A tryptophan on a loop marked the binding site on the target, a DUF192 domain-containing protein from Syntrophothermus. The site also included several phenylalanines, a histidine, a helix-borne arginine and a glutamate on a strand. The binder was a nanobody, numbered here sequentially along its chain.

Target: MLVINLTRNQVLAERAVYAGTFWSRFRGWMGKKTAEFGEALLLDPCRSVHTFWMRFPIDVVFVSADGLVVHVIEKMEPFRFSPVVRRAKLVIELPPGVVSRTGTRAGDRLMLQNSGGIFL

Starting nanobody: EVQLVESGGGLVQPGGSLRLSCAASGGTGSILEWGWFRQAPGKEREFVAAINLILGLTAYADSVKGRFTISADNSKNTAYLQMNSLKPEDTAVYYCAKLEFHRVGDWGQGTLVTVSS

Co-folded model of the target and the binder:
Amino acid sequence: MLVINLTRNQVLAERAVYAGTFWSRFRGWMGKKTAEFGEALLLDPCRSVHTFWMRFPIDVVFVSADGLVVHVIEKMEPFRFSPVVRRAKLVIELPPGVVSRTGTRAGDRLMLQNSGGIFL
Amino acid sequence: EVQLVESGGGLVQPGGSLRLSCAASGGTGSILEWGWFRQAPGKEREFVAAINLILGLTAYADSVKGRFTISADNSKNTAYLQMNSLKPEDTAVYYCAKLEFHRVGDWGQGTLVTVSS
């Protein structure tokens, strides 16, 4: 799954994994020592995240139902939890530094695309 | 959607113990990951303890390590927090939450714990 910041004309991820179920979330970042650029985890529905049991920090992007970035957390450390972001429908977890490199911030518009078409 | 109800809070003297419970209802499956959090007056909500029943792991905030124990009973869909050697700085509203690998799901309404002489 492809994640594109339309506002910045930047690709956030090329190999995003949709984690709509408990088991897909379990398989997400678990057991990894690092995240590679191009990877991402999509949590849907989701308005709050935690990083318990993780071994590396992540960038976290909160997205509304219409694809608007509503909140960003850069380099969220392991064993932390986020506030509840009421306007979020889904969350994109990214390797640390992707948000900074792409200039992604609240107000930006994203597009999520898989082989079946535009997801969001 | 799961409804979480905390209980077992109250007033206790320093050095005392309390056992908090968090009962879940309205869900269709067992909760496999639980968290306890607390919020003192004028402070942000902070992590206290977590348990992951799939990985067989527990974690504790440094401030409670060795004094608090998280556990869960899947047959009752209930999580517990045993709090021993309580200190005035443990005074807070305690919340349980359903955790779902990376996702923080439902929260309880909270139960007040006051540690005071």
């Amino acid at each position: 799954m492809l994640v594109i910041n339309l506002t910045r004309n930047q690709v956030l991820a090329e190999r995003a994994v949709y984690a709509g179920t408990f088991w897909s979330r379990f398989r997400g970042w678990m057991g990894k020592k690092t995240a590679e650029f191009g990877e991402a985890l999509l949590l849907d529905p989701c308005r709050s995240v935690h990083t318990f049991w993780m071994r590396f920090p992540i960038d976290v992007v909160f997205v509304s139902a219409d694809g608007l970035v509503v909140h960003v957390i850069e380099k969220m450390e392991p064993f932390r939890f986020s506030p509840v972001v009421r306007r979020a429908k889904l969350v994109i977890e990214l390797p640390p530094g992707v948000v900074s490199r792409t200039g992604t911030r609240a107000g930006d518009r994203l597009m999520l695309q898989n082989s079946g078409g535009i997801f969001l | 959607e799961v409804q979480l109800v905390e209980s077992g809070g109250g007033l206790v003297q320093p050095g005392g113990s309390l056992r908090l419970s968090c009962a879940a209802s309205g869900g269709t499956g067992s909760i496999l990951e639980w968290g306890w959090f607390r919020q003192a007056p004028g402070k942000e909500r902070e992590f206290v303890a977590a348990i992951n029943l799939i990985l067989g792991l527990t974690a504790y905030a440094d401030s409670v390590k060795g004094r608090f124990t998280i556990s869960a009973d899947n047959s009752k869909n209930t999580a517990y927090l045993q709090m021993n050697s309580l200190k005035p700085e443990d005074t807070a509203v305690y919340y349980c939450a359903k955790l779902e690998f990376h996702r923080v799901g439902d929260w309880g309404q909270g139960t007040l714990v006051t540690v005071s002489s």

All structures and outcomes came from computation, and no affinity was measured. Each mutant was made from, and compared with, the best design so far, called the parent.

## Mutant 1: L55→I

The nanobody's L55, in CDR2, rested against the target's F26 and W53. Changing it to isoleucine was predicted to leave binding about the same, and the parent was retained. I55 only grazed target M30, so leucine's aromatic contacts appeared dispensable in this setting.

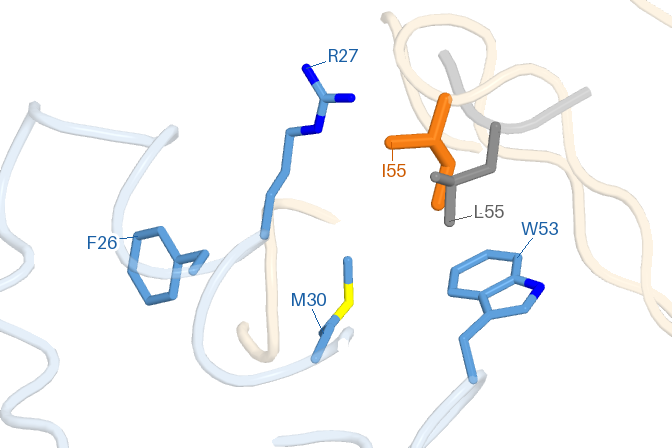
L55→I, with the old side chain gray, the new one orange, and target F26, R27, M30 and W53 blue. In every panel, a dashed line is a polar contact in that particular model; the description keeps to bonds found in a majority of the models.

## Mutant 2: L99→Y

In CDR3, L99 lay against target H50 and F52. Tyrosine here was predicted to weaken binding greatly and was discarded. The mutant could not be placed reliably on the target, perhaps because the larger ring lacked room.

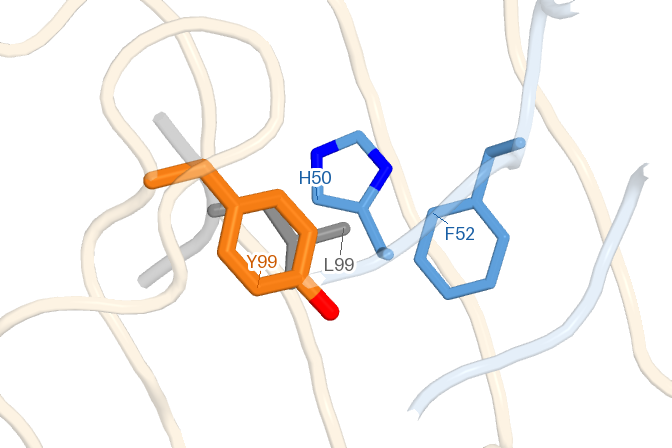
L99→Y beside target H50 and F52.

## Mutant 3: T58→Y

CDR2's T58 merely brushed target W53. With tyrosine, predicted binding was essentially unchanged, and the parent stayed. Y58 made the same marginal contact, suggesting a position at the rim of the interface.

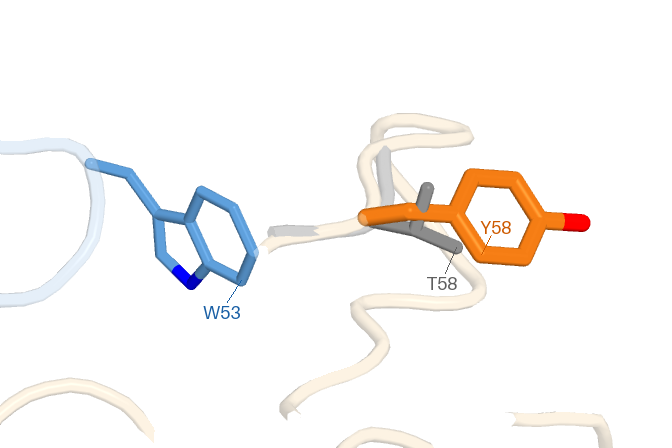
T58→Y near target W53.

## Mutant 4: H102→T

H102, in CDR3, reached target W29, L41, L43 and M54, hydrogen-bonded to E93, and paired its backbone with that of target H50. Threonine was predicted to strengthen binding, and this mutant became the parent. T102 gave up the hydrophobic contacts but kept the backbone pairing and the bond to E93. Elsewhere, nanobody E33 gained a hydrogen bond to target H50, and framework F47 met target F79. A smaller polar group may have let the nanobody settle more closely.

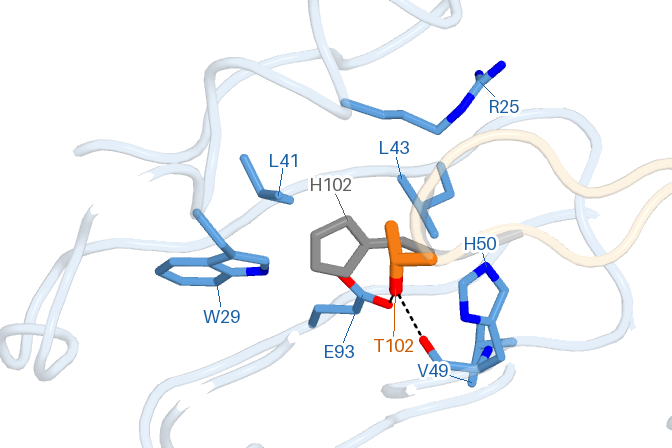
H102→T among target W29, L41, L43, H50 and E93.

## Mutant 5: T102→G

Glycine next replaced T102, which bonded to target E93 and the H50 backbone. A large weakening of binding was predicted, and threonine stayed. No dependable bound structure emerged. Glycine cannot offer E93 a hydroxyl, and its flexibility may have loosened the backbone pairing.

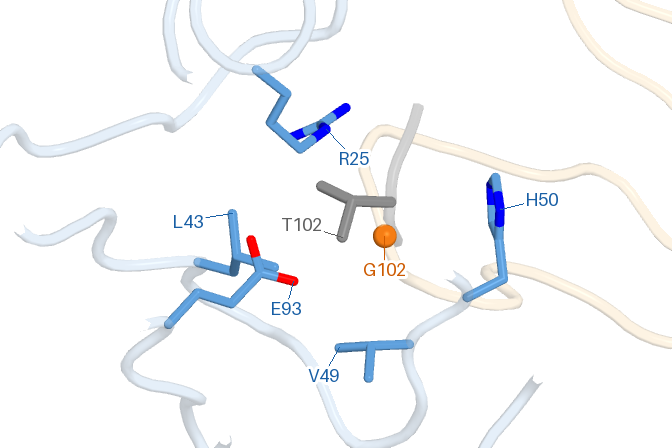
T102→G laid onto the parent's pose, near target L43, H50 and E93.

## Mutant 6: F101→P/V104→L

In CDR3, F101 touched target F22, R25, F26 and W53, while V104 paired with the S48 backbone and lay along V49 and H50. Together the changes were predicted to weaken binding and were dropped. P101 traded W53 for M30, L104 traded H50 for F81, and nanobody E33 lost its bond to target H50. Proline's rigidity or leucine's bulk could have shifted the loop, but neither was tested alone.

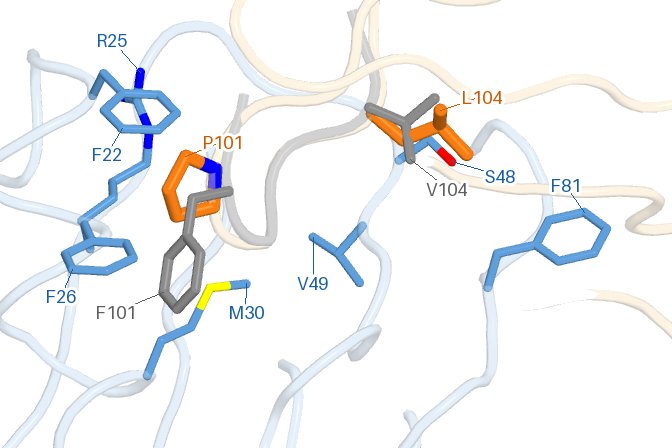
F101→P/V104→L with target F22, R25, F26, M30, S48, V49 and F81.

## Mutant 7: T102→F

T102, the hydrogen-bonding partner of target E93, was changed to phenylalanine. This was predicted to weaken binding, so the parent stood. The ring reached target F26, W29, L41 and M54 and the backbone pairing survived, but the bond to E93 disappeared. Added hydrophobic contact apparently did not compensate for leaving a carboxylate beside a nonpolar ring.

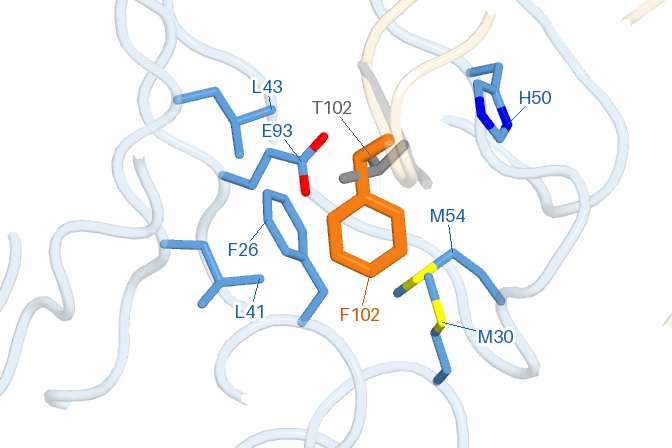
T102→F among target F26, L41, H50, M54 and E93.

## Mutant 8: A50→D/E100→L

The nanobody's A50, in CDR2, sat against target F52 and W53, and its E100, in CDR3, formed a salt bridge with target R25. The pair of changes was predicted to weaken binding severely and was rejected. D50 gained a hydrogen bond to W53, whereas L100 scarcely reached R25. Burying a charge among aromatic rings was a plausible cost, though it could not be separated from the change at 100.

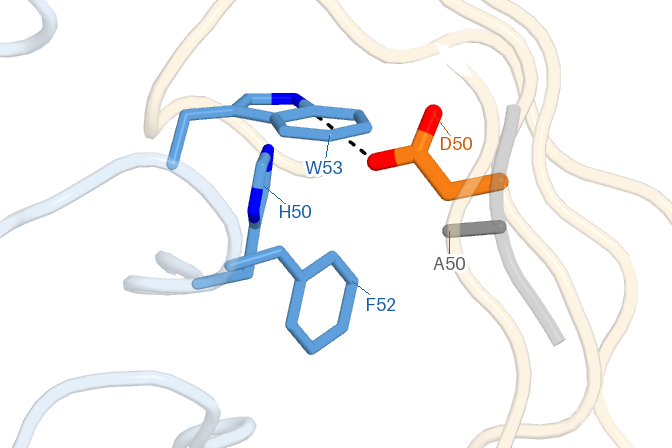
A50→D beside target H50, F52 and W53.

## Mutant 9: T58→I/T102→L

T58 skimmed target W53, and T102 bonded to target E93. Weaker binding was predicted for the double mutant, which was set aside. I58 remained peripheral, while L102 touched target M54 and E93 without bonding to the glutamate. The result echoed phenylalanine at 102, although a contribution from I58 could not be excluded.

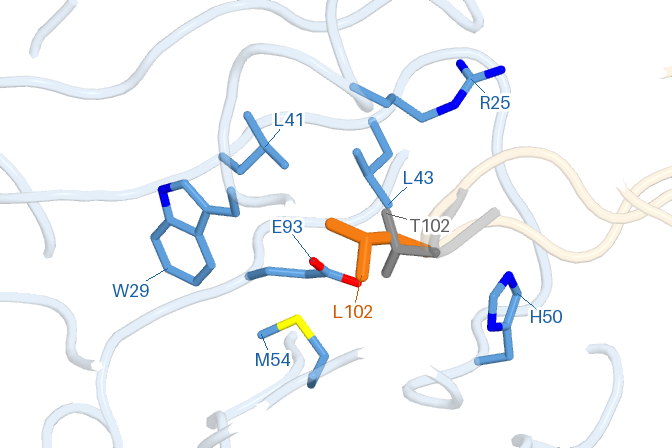
T102→L near target L43, H50, M54 and E93.

## Mutant 10: L57→R

CDR2's L57 leaned on target W53. Arginine was predicted to strengthen binding and was carried forward in a new parent. R57 still lay against W53, and nanobody E100 gained contact with target F22. The contacts did not clearly explain the gain, though a cation–π interaction with the tryptophan was possible.

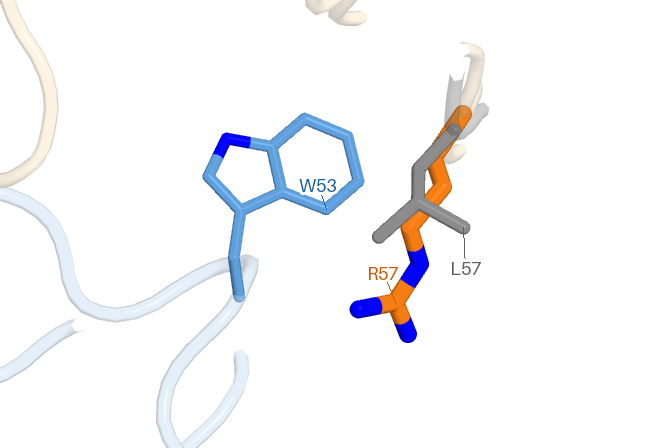
L57→R against target W53.

## Mutant 11: F101→R

In this parent, F101 contacted target F22, R25, F26 and M30, and its backbone bonded to target H50. Arginine was predicted to weaken binding drastically and was not kept. The complex could not be modelled with confidence. A long, positive side chain may have been ill suited to a largely hydrophobic patch next to R25.

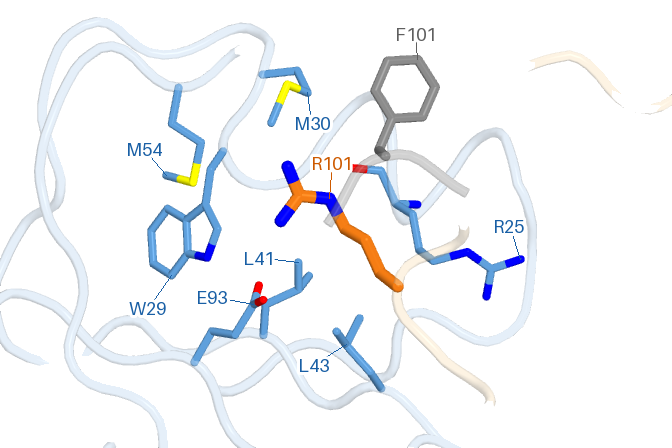
F101→R laid onto the parent's pose, near target R25, W29, M30 and E93.

## Mutant 12: E100→S/F101→G

These changes replaced E100, with its salt bridge to target R25, and F101, with its contacts around target F22 and F26. The combination was predicted to strengthen binding and became the parent. S100 still touched R25, and G101 kept only the backbone bond to target H50. Nanobody E33 lost its hydrogen bonds to target H50 and W53 and met F26 instead. Neither the salt bridge nor the ring was therefore essential. Smaller residues may have eased the loop's fit, but neither change could be credited alone.

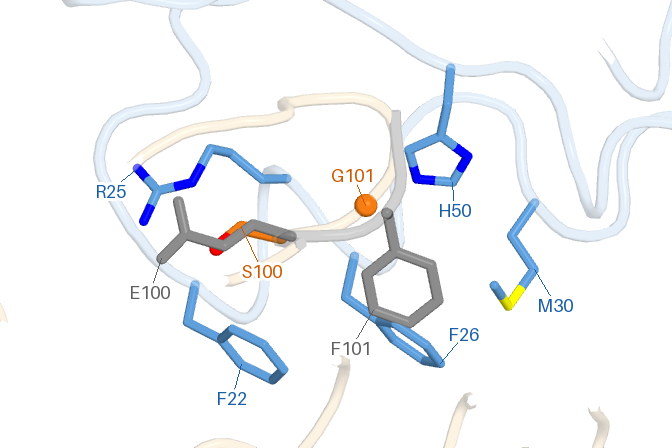
E100→S/F101→G with target F22, R25, F26, M30 and H50.

## Mutant 13: R57→G

R57, lying against target W53, was changed to glycine. Binding was predicted to weaken, and arginine was retained. G57 hardly reached the tryptophan, consistent with a benefit from a long side chain covering that ring.

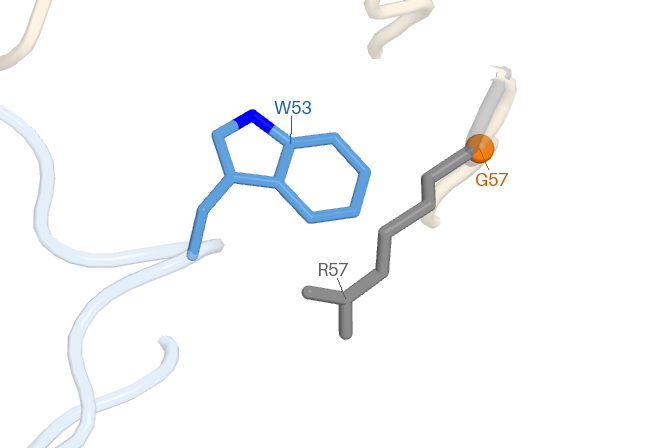
R57→G beside target W53.

## Mutant 14: E33→D/L55→F

E33, in CDR1, touched target F26, and L55 touched F26 and W53. This mutant was predicted to weaken binding, leaving the parent in place. D33 hydrogen-bonded to W53, F55 moved to target M30, and the nanobody's I54 lost target F22 and W23. Poorer coverage of the aromatic helix may have been responsible, through either change.

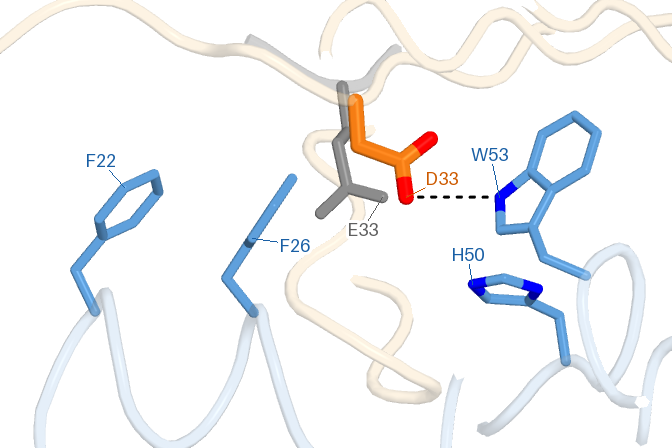
E33→D near target F22, F26, H50 and W53.

## Mutant 15: T102→R

T102 now touched target H50 and M54 while bonding to E93. For arginine, the prediction was a sharp weakening of binding, and threonine remained. R102 formed a salt bridge with E93 but also pressed against target R25 and L43, and nanobody S100 lost R25. Bulk and the nearby like charge probably outweighed the new ion pair.

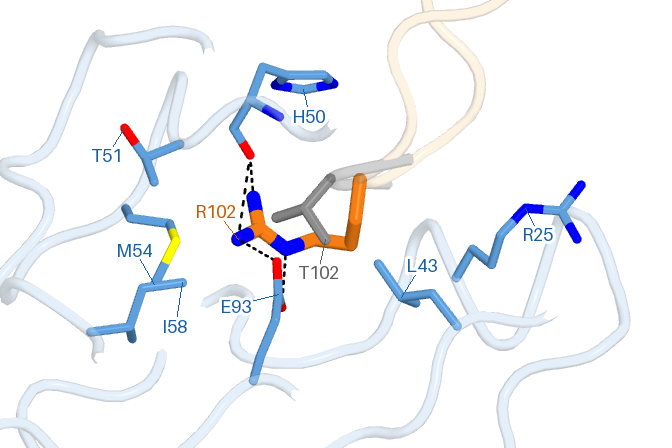
T102→R among target R25, L43, H50, M54 and E93.

## Mutant 16: E33→D

E33, in contact with target F26, was shortened to aspartate on its own. The change was predicted to weaken binding and was discarded. D33 again exchanged F26 for a hydrogen bond to W53, and nanobody I54 again lost target F22. Aspartate thus sufficed for a loss without L55→F, perhaps by drawing the nanobody away from the helix.

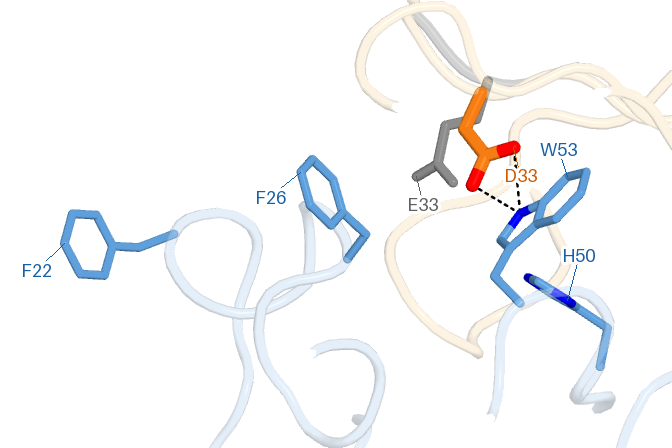
E33→D alone, with target F22, F26, H50 and W53.

## What the target favored

The best design was mutant 12, carrying L57→R/E100→S/F101→G/H102→T. Its interface was modelled with confidence, and it was predicted to bind far more strongly than the starting nanobody.

Final nanobody: EVQLVESGGGLVQPGGSLRLSCAASGGTGSILEWGWFRQAPGKEREFVAAINLILGRTAYADSVKGRFTISADNSKNTAYLQMNSLKPEDTAVYYCAKLSGTRVGDWGQGTLVTVSS

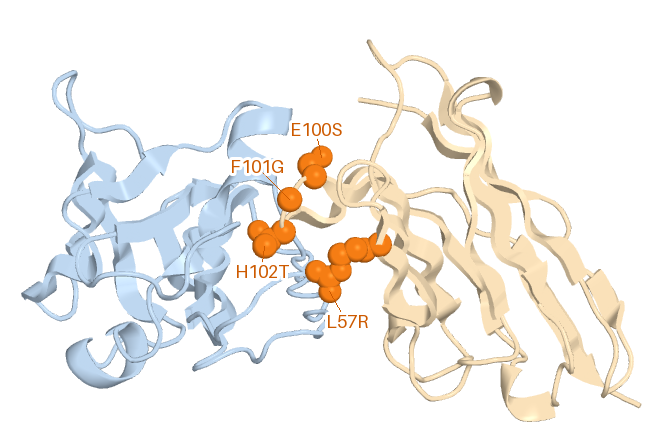
The final complex, with the target pale blue, the nanobody pale orange, and side chains that differ from the start as orange spheres.

The predictions favored a CDR3 whose backbone bonded to target H50 and S48 through nanobody positions 101, 102 and 104. Position 102 did best with a small polar side chain bonding to target E93, and the small serine–glycine pair suited 100 and 101. Target W53 favored a long side chain at 57, preferably arginine, with nanobody A50, N52 and A59 alongside. Nanobody L32, E33 and I54 covered the target's aromatic helix, while framework F37, F47 and W107 surrounded target F81. Positions 55 and 58 tolerated isoleucine and tyrosine, respectively.

The predictions argued against tyrosine at 99, arginine at 101, aspartate at 33, and glycine at 57 or 102. Large side chains at 102 were also disfavored, as was aspartate at 50, though only in a double mutant. An added hydrogen bond or salt bridge did not by itself ensure stronger predicted binding.